The starting design was an antibody Fv modelled against a DUF1737 domain-containing protein from Pleomorphomonadaceae. Its heavy chain (HC) lay mainly along a target helix, while its light chain (LC) covered a neighboring strand and loop, and both chains reached the target's C-terminal end. All structures and binding effects described here were predicted by computation, and none was measured in an experiment.

Target sequence: MKLYRYLTGPDDSAFCHRVSQALSGGWELAGPATLVFDPVQGRVICGQPVMKEVPGEDYSPDIKLSDY

Starting design: VH: EVQLQQSGAELVKPGASVKLSCTASGFDIKYKIMHWVKQRPEKGLEWIGRINTLEDNIKYDPKFQDKATITADTSSNTAYLQLSSLTSEDTAVYYCAGEGTLYLKYWGQGTTLTVSS VL: DIQMTQSPASLSASVGETVTITCRASGNVGNYLAWYQQKQGKSPQLLVYNANKLEDGVPSRFSGSGSGTQYSLKINSLQPEDFGSYYCQHAVYRDPTFGGGTKLEIK

This is the structural model for those sequences.
Amino acid sequence: MKLYRYLTGPDDSAFCHRVSQALSGGWELAGPATLVFDPVQGRVICGQPVMKEVPGEDYSPDIKLSDY
Amino acid sequence: EVQLQQSGAELVKPGASVKLSCTASGFDIKYKIMHWVKQRPEKGLEWIGRINTLEDNIKYDPKFQDKATITADTSSNTAYLQLSSLTSEDTAVYYCAGEGTLYLKYWGQGTTLTVSS
Amino acid sequence: DIQMTQSPASLSASVGETVTITCRASGNVGNYLAWYQQKQGKSPQLLVYNANKLEDGVPSRFSGSGSGTQYSLKINSLQPEDFGSYYCQHAVYRDPTFGGGTKLEIK
């Protein structure tokens, strides 16, 4: 099955480490990163789509994406 | 050089609790997923759980959900395993391990826990 | 969930022999598979990752192979330091699932 995560977080080094952990876990970049200014919180929010190919199981809505 | 230094052997009585420690050097546990593994004498490896402090995420094997508590202190670069309501079945060697690219690359030396009357 | 069945549970062999240890998964693990060596009285050490890649410092007499649901660890020309226990582990989920282990003893 193919899995998708849209990683989001503040524009800081912790976000970069979260993306790096996903890459180390077998996820791949699935498109360009995005940045948006959040006017309610007054900060930049980053988004990075990632995908992972996982053989041996079919997708189910009961899947916890953080388990992969 | 990466090292995981675990706390010393423990001899405890049934019903007590114990807290085992694992101090990392050569990397920051804030950015490394830390695992705990149990091995009873002449038995295989049993995964207990993991902590990802970067995402505030802790997961346990269901067998250990009510037995084990995993915590970390990033300021001392130390992960902890607390075991409660100890029985003779908790007598084992306990390993901490650091994840490298999906697999357990870095291993501590193990802590021997003996639960005896 | 995908379980690992490791065989044989124990194996006796002489120095210089070639041995093979197998792991079978209850479902496709897609080469998300590792092998660990545990020498007596020591912690486990990663030998092979991604089914067939040797960890740094592991002698070339070790090799991993397989795909899908069936994987093997082969040790050519067995040396005295190779005796101990061996474990397979899949990482299809982020969390490790270990095989039951194989104890390799001197004959």

Residues are numbered sequentially along each chain, without an antibody numbering scheme, and binder residues carry the prefix HC or LC. On the target helix, HC Y31 rested against H17, HC L54 covered A14, H17, R18 and Q21, and HC L102 met G25. HC N52 hydrogen-bonded to target Q21, and HC E55 formed a salt bridge with target R18. LC N28 and LC Y32 lay over target P55, and LC Y93 reached target E57 and Y68. Target D67 paired with HC K59 and made a backbone hydrogen bond with LC R94, but it also sat near the like charge of LC D95.

Variant 1 combined HC Y31→L / HC R50→V. The tyrosine, in CDR-H1, had touched target H17 and hydrogen-bonded through its backbone to Q21, whereas the arginine, in CDR-H2, had only grazed target S66 and D67. The pair was predicted to impair binding. HC L31 still met H17, but the bond to Q21 was gone, and HC V50 made no lasting contact. Across the interface, LC Y32 lost its hydrogen bond to the backbone of target E53, although LC Y93 and LC R94 gained contacts. Lost hydrogen bonds or the removal of a positive charge near D67 may have been responsible, but the two substitutions could not be judged separately.

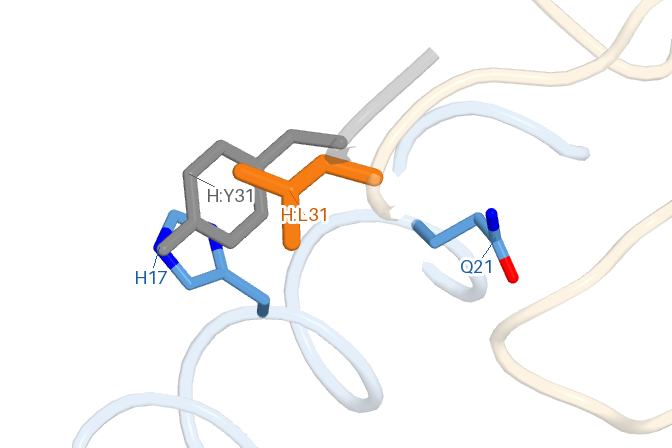
HC Y31→L is shown beside target H17 and Q21, with the old side chain in gray, the new one in orange and target residues in blue. The close-ups each come from a single predicted structure, whose polar contacts are dashed; some don't hold up in repeat predictions, and the text doesn't count them.

Variant 2 carried HC Y31→D alone, again replacing the ring that lay against target H17 and whose backbone bonded to Q21. The calculation showed no clear preference. The short aspartate left H17 and only brushed Q21, while HC R50 gained a salt bridge to target D67 and LC R94 settled against the same residue. Either the tyrosine contributed little or these gains offset its loss. The starting design remained the current lead.

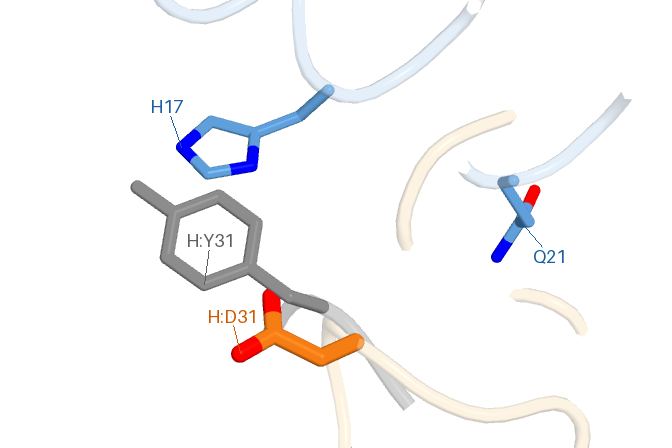
HC Y31→D is shown with target H17 and Q21.

In variant 3, HC Y31→R / LC V92→I, the same tyrosine was exchanged together with a CDR-L3 valine that had lain at the fringe of target K52, V54, P55 and Y68. This variant was disfavored by the calculation. The complex could not be placed reliably, so no new contacts could be read. An arginine might be unwelcome near a helix that already carries R18, or the larger isoleucine might crowd its surroundings, but both explanations were conjecture.

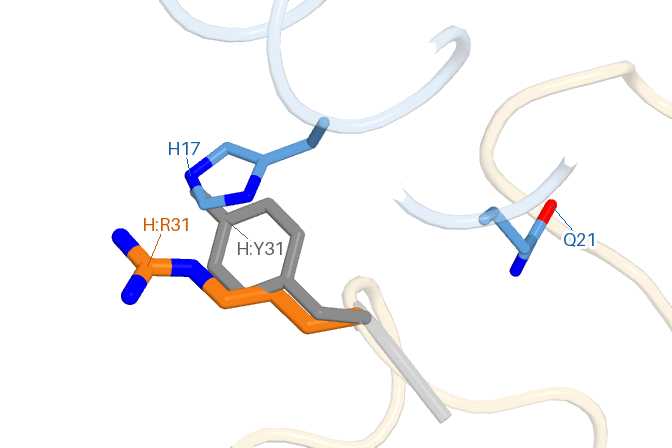
HC Y31→R is shown with target H17 and Q21.

Variant 4 introduced HC I33→S / HC L54→P. The isoleucine had made only glancing contact with target Q21, while the CDR-H2 leucine had spread across target A14, H17, R18 and Q21. Together the substitutions were predicted to impair binding severely, and no dependable binding geometry emerged. Leucine suits a helix face because it can cover the nonpolar parts of side chains on successive turns. Proline has less reach and restricts the backbone, which made it a plausible culprit, though the serine could also have disturbed the loops.

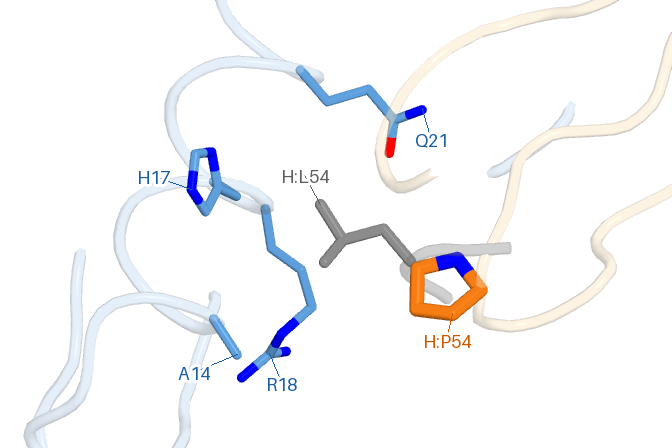
HC L54→P is shown with target A14, H17, R18 and Q21.

Variant 5, LC Y32→S, removed a CDR-L1 ring that had lain against target K52 and P55 and hydrogen-bonded to the backbone of E53. Predicted binding was essentially unchanged. The serine had no stable contact, LC N28 left target P55, and HC K59 lost its salt bridge to target D67. In exchange, HC R50 bonded to the backbone of D67, and HC N57 engaged target S66. The Fv appeared to have compensated through its heavy chain, which shows how a neutral outcome can conceal a rearranged interface. The substitution was not kept.

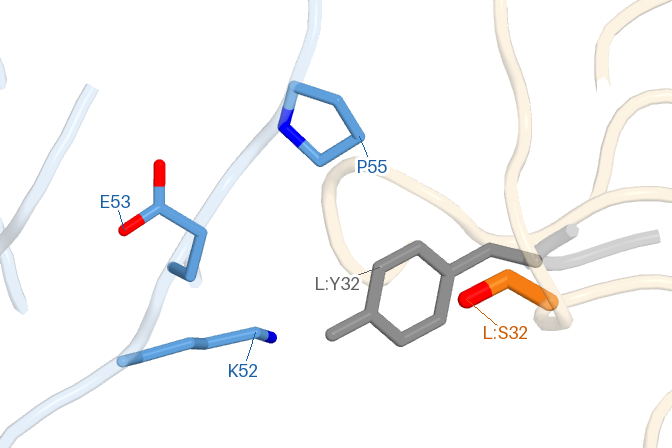
LC Y32→S is shown with target K52, E53 and P55.

Variant 6 made the substitution LC Y93→R in CDR-L3, where the tyrosine had touched target E57 and Y68 and hydrogen-bonded to E57. It was predicted to improve binding. The arginine preserved contact with both residues and replaced the hydrogen bond with a salt bridge. Its long side chain could lie along the target tyrosine while presenting a positive charge to the glutamate, which probably explained the gain. This variant became the current lead.

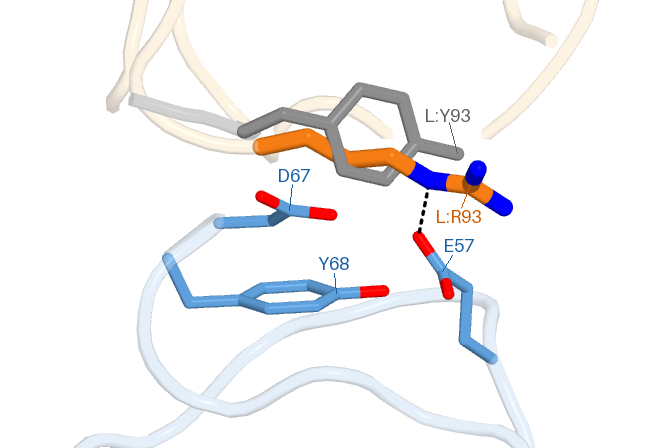
LC Y93→R is shown with target E57, D67 and Y68.

Variant 7 added LC P96→R at a CDR-L3 position that had no consistent contact with the target. The calculation rated it about level with the current lead. The new arginine also failed to engage the target, although nearby LC R94 moved from target Y68 to form a salt bridge with D67. An extra positive charge apparently offered little without a partner in reach, and the proline was retained.

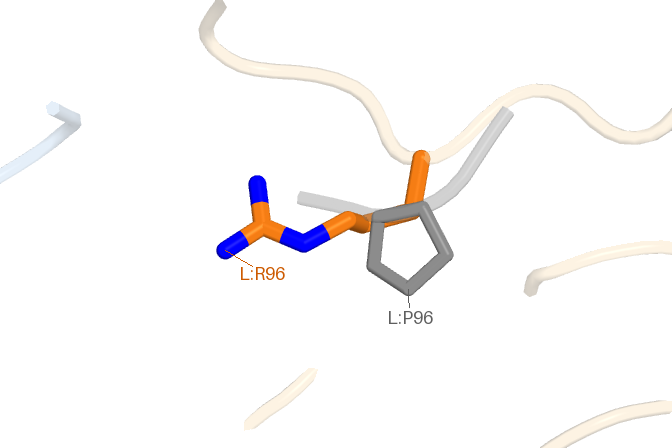
LC P96→R is shown, with no target residue near enough to be drawn.

Variant 8 replaced adjacent arginines through LC R93→S / LC R94→N. The first had paired with target E57, and both had rested against target Y68. The calculation disfavored the combination. Both new residues still touched Y68, and the asparagine bonded to its backbone, but the link to E57 disappeared. HC K59 also lost its salt bridge to target D67 and CDR-H3 drew away from target S24, while HC R50 and HC N57 found new hydrogen bonds to D67. The result was consistent with a useful charge pair at LC position 93, although it did not isolate that effect.

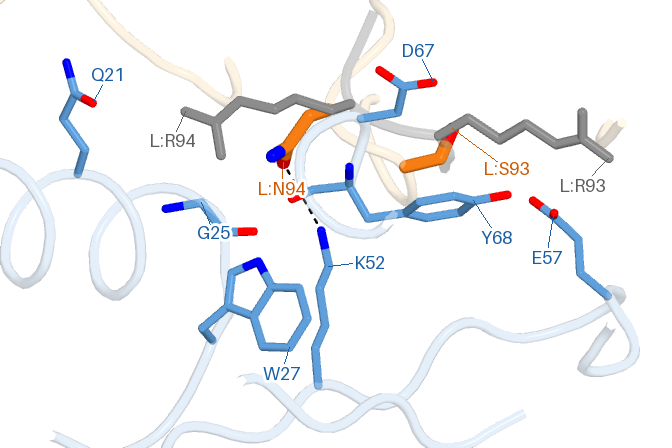
LC R93→S / LC R94→N is shown with target Q21, G25, W27, K52, E57, D67 and Y68.

Variant 9 combined HC N57→D / LC D95→P. In the current lead, the CDR-H2 asparagine had just skimmed target S66, and the CDR-L3 aspartate had made no persistent contact. These substitutions were favored by the calculation. Neither new residue engaged the target more than its predecessor had. Instead, HC K59 gained a hydrogen bond and close contact with target S66 while fitting less closely against D67, and LC N28 reached target G56. HC Y31 lost its bond to target Q21, and HC E55 lost a salt bridge to target R5.

These mixed changes did not clearly explain the gain. The proline may have steadied CDR-L3 or helped by removing a negative charge that had started out near target D67, and the new aspartate may have positioned HC K59. Both substitutions were carried into the current lead.

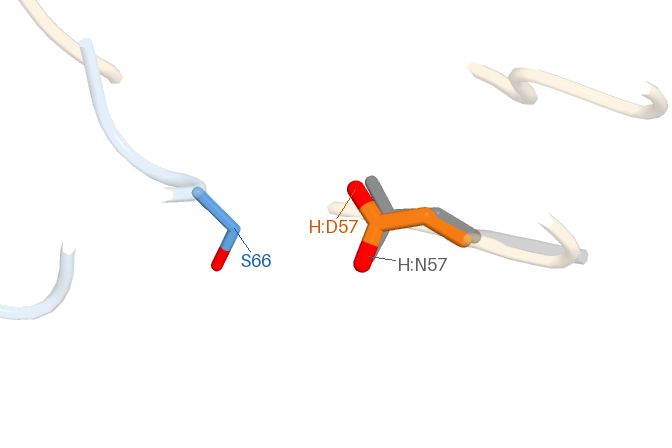
HC N57→D is shown with target S66.

Variant 10, HC T101→A, shortened a CDR-H3 residue that had rested against target S24. It had no appreciable effect on predicted binding. The alanine made only slight contact with S24, suggesting that the threonine's closer fit was worth little. The current lead was unchanged.

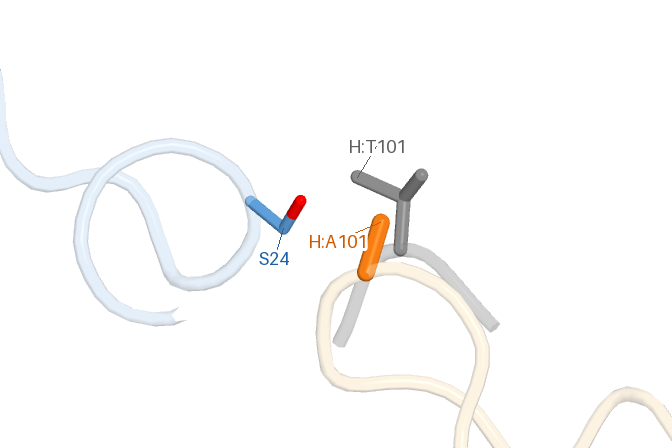
HC T101→A is shown with target S24.

Variant 11 paired HC L102→I / LC N28→R. The leucine had covered target G25, and the asparagine had lain over target P55 and G56. The outcome was a near tie in the calculation. Both replacements kept those contacts, HC Y31 regained its bond to target Q21, and LC Y32 made contact with target P55. Isoleucine preserved the nonpolar character of leucine, and the proline and glycine offered arginine no opposite charge, so there was probably little to gain. Neither substitution was adopted.

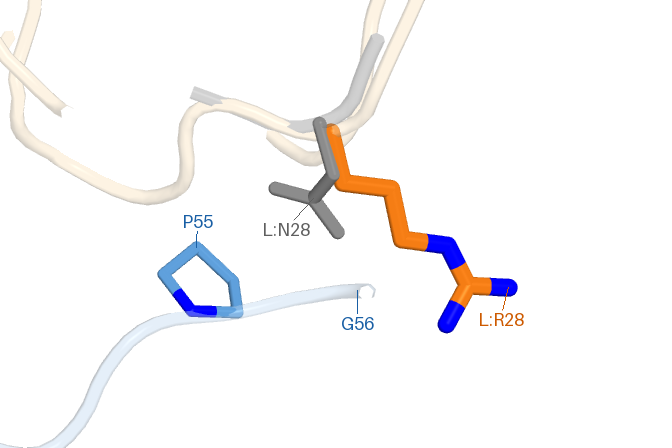
LC N28→R is shown with target P55 and G56.

Variant 12 returned to the threonine beside target S24 with HC T101→Q. Binding was again predicted to stay much the same. Despite its greater length and hydrogen-bonding amide, the glutamine only grazed S24. Taken with the alanine result, this suggested a tolerant position, and the current lead kept its threonine.

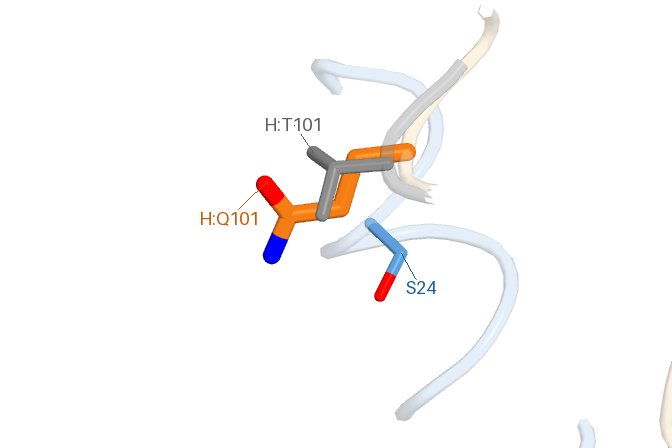
HC T101→Q is shown with target S24.

Variant 13 joined HC T101→N / LC R94→A. The threonine had touched target S24, while the arginine had lain against target D67, bonded to it backbone to backbone, and hydrogen-bonded to the backbone of Y68. The variant was predicted to improve binding. The asparagine made only marginal contact with S24. The alanine gave up the bond to Y68 but kept the contact and backbone bond with D67, neither of which required a long side chain. Meanwhile, LC R93 fitted against target E57, HC K59 closed in on D67, and HC Y31 recovered its bond to target Q21.

Removing a bulky arginine may have let its neighbors settle. The neutral results at HC position 101 fitted that reading, but neither of these two substitutions had been tried alone. Both entered the current lead.

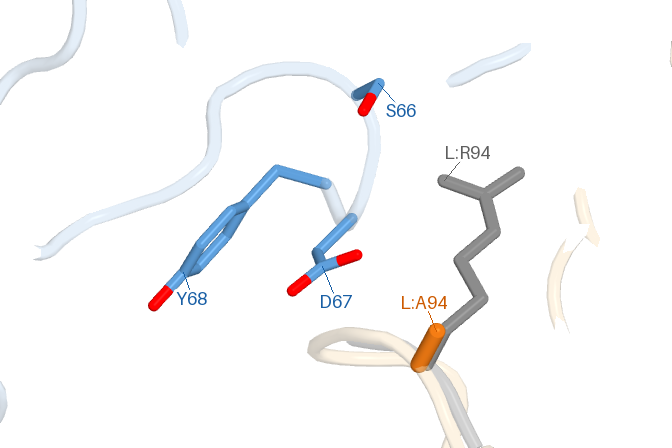
LC R94→A is shown with target S66, D67 and Y68.

Variant 14 altered CDR-H2 with HC E55→D / HC D57→Q. The glutamate had lain against target R18 and formed a salt bridge with it, and the aspartate had been at the edge of target S66. This pair was disfavored by the calculation. HC Q57 made closer contact with S66, but HC D55 no longer held any target residue. Aspartate has the same charge as glutamate but is one methylene shorter, so a failure to reach R18 was the likeliest explanation, with a contribution from the glutamine not excluded. The pair was discarded.

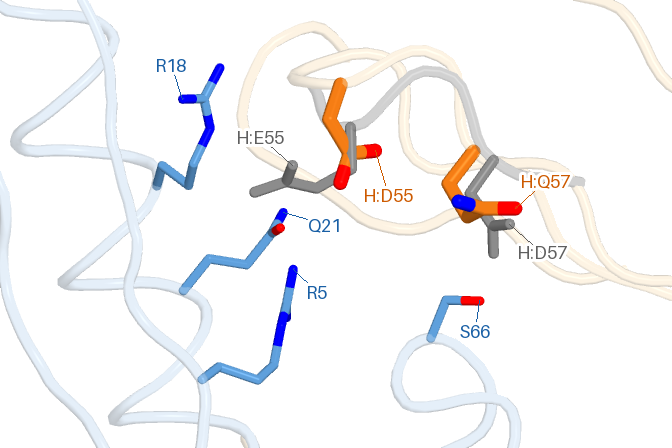
HC E55→D / HC D57→Q is shown with target R5, R18, Q21 and S66.

Variant 15 carried LC N28→T, replacing the CDR-L1 residue over target P55 and G56. The calculation found little difference from the current lead. Threonine touched the same residues, as arginine had earlier, which suggested that this contact did not depend on a particular side chain. The asparagine stayed.

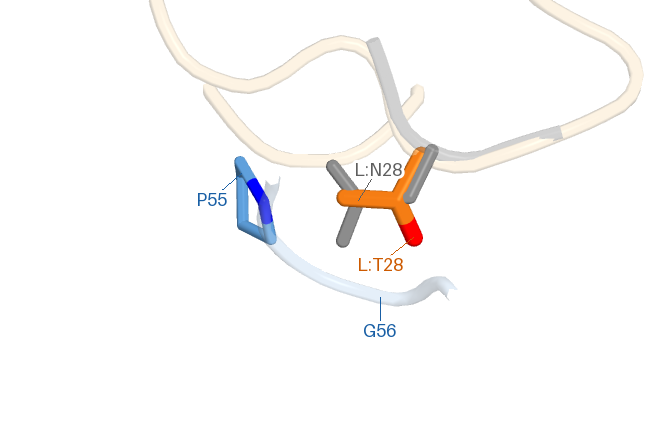
LC N28→T is shown with target P55 and G56.

The best design overall was variant 13, which differed from the start by HC N57→D / HC T101→N / LC Y93→R / LC R94→A / LC D95→P. It was predicted to bind far better than the starting design, and its interface was modelled with confidence.

Final design: VH: EVQLQQSGAELVKPGASVKLSCTASGFDIKYKIMHWVKQRPEKGLEWIGRINTLEDDIKYDPKFQDKATITADTSSNTAYLQLSSLTSEDTAVYYCAGEGNLYLKYWGQGTTLTVSS VL: DIQMTQSPASLSASVGETVTITCRASGNVGNYLAWYQQKQGKSPQLLVYNANKLEDGVPSRFSGSGSGTQYSLKINSLQPEDFGSYYCQHAVRAPPTFGGGTKLEIK

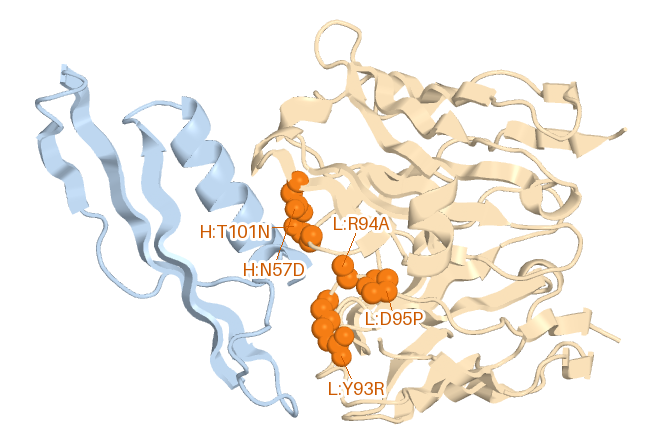
The whole final complex is shown with the target in pale blue, the binder in pale orange and the side chains that differ from the start as orange spheres.

Taken together, the predictions favored a binder that gripped both the target helix and the region formed by target E57 and S66 to Y68. On the helix, the preferred design placed a nonpolar leucine at HC 54 across H17, R18 and Q21, a glutamate long enough to reach R18 at HC 55, and an asparagine at HC 52 to hydrogen-bond with Q21. Leucine or isoleucine at HC 102 covered G25. At the acidic site, the clearest single lesson was the predicted benefit of a long, positive side chain at LC 93, pairing with E57 while lying against Y68. A lysine at HC 59 engaged S66 and D67, and alanine at LC 94 sufficed for a backbone bond to D67. Proline at LC 95 and aspartate at HC 57 were favored as a pair.

The calculations were comparatively indifferent to the side chains tried at LC 28 and to alanine or glutamine at HC 101, and they tolerated the loss of the tyrosine at HC 31 or LC 32 when other contacts formed. They gave no reward for an added charge that lacked a partner. They argued against variants that put proline at HC 54, shortened the acid at HC 55 or removed the positive charge at LC 93, although each of those substitutions had been made alongside another.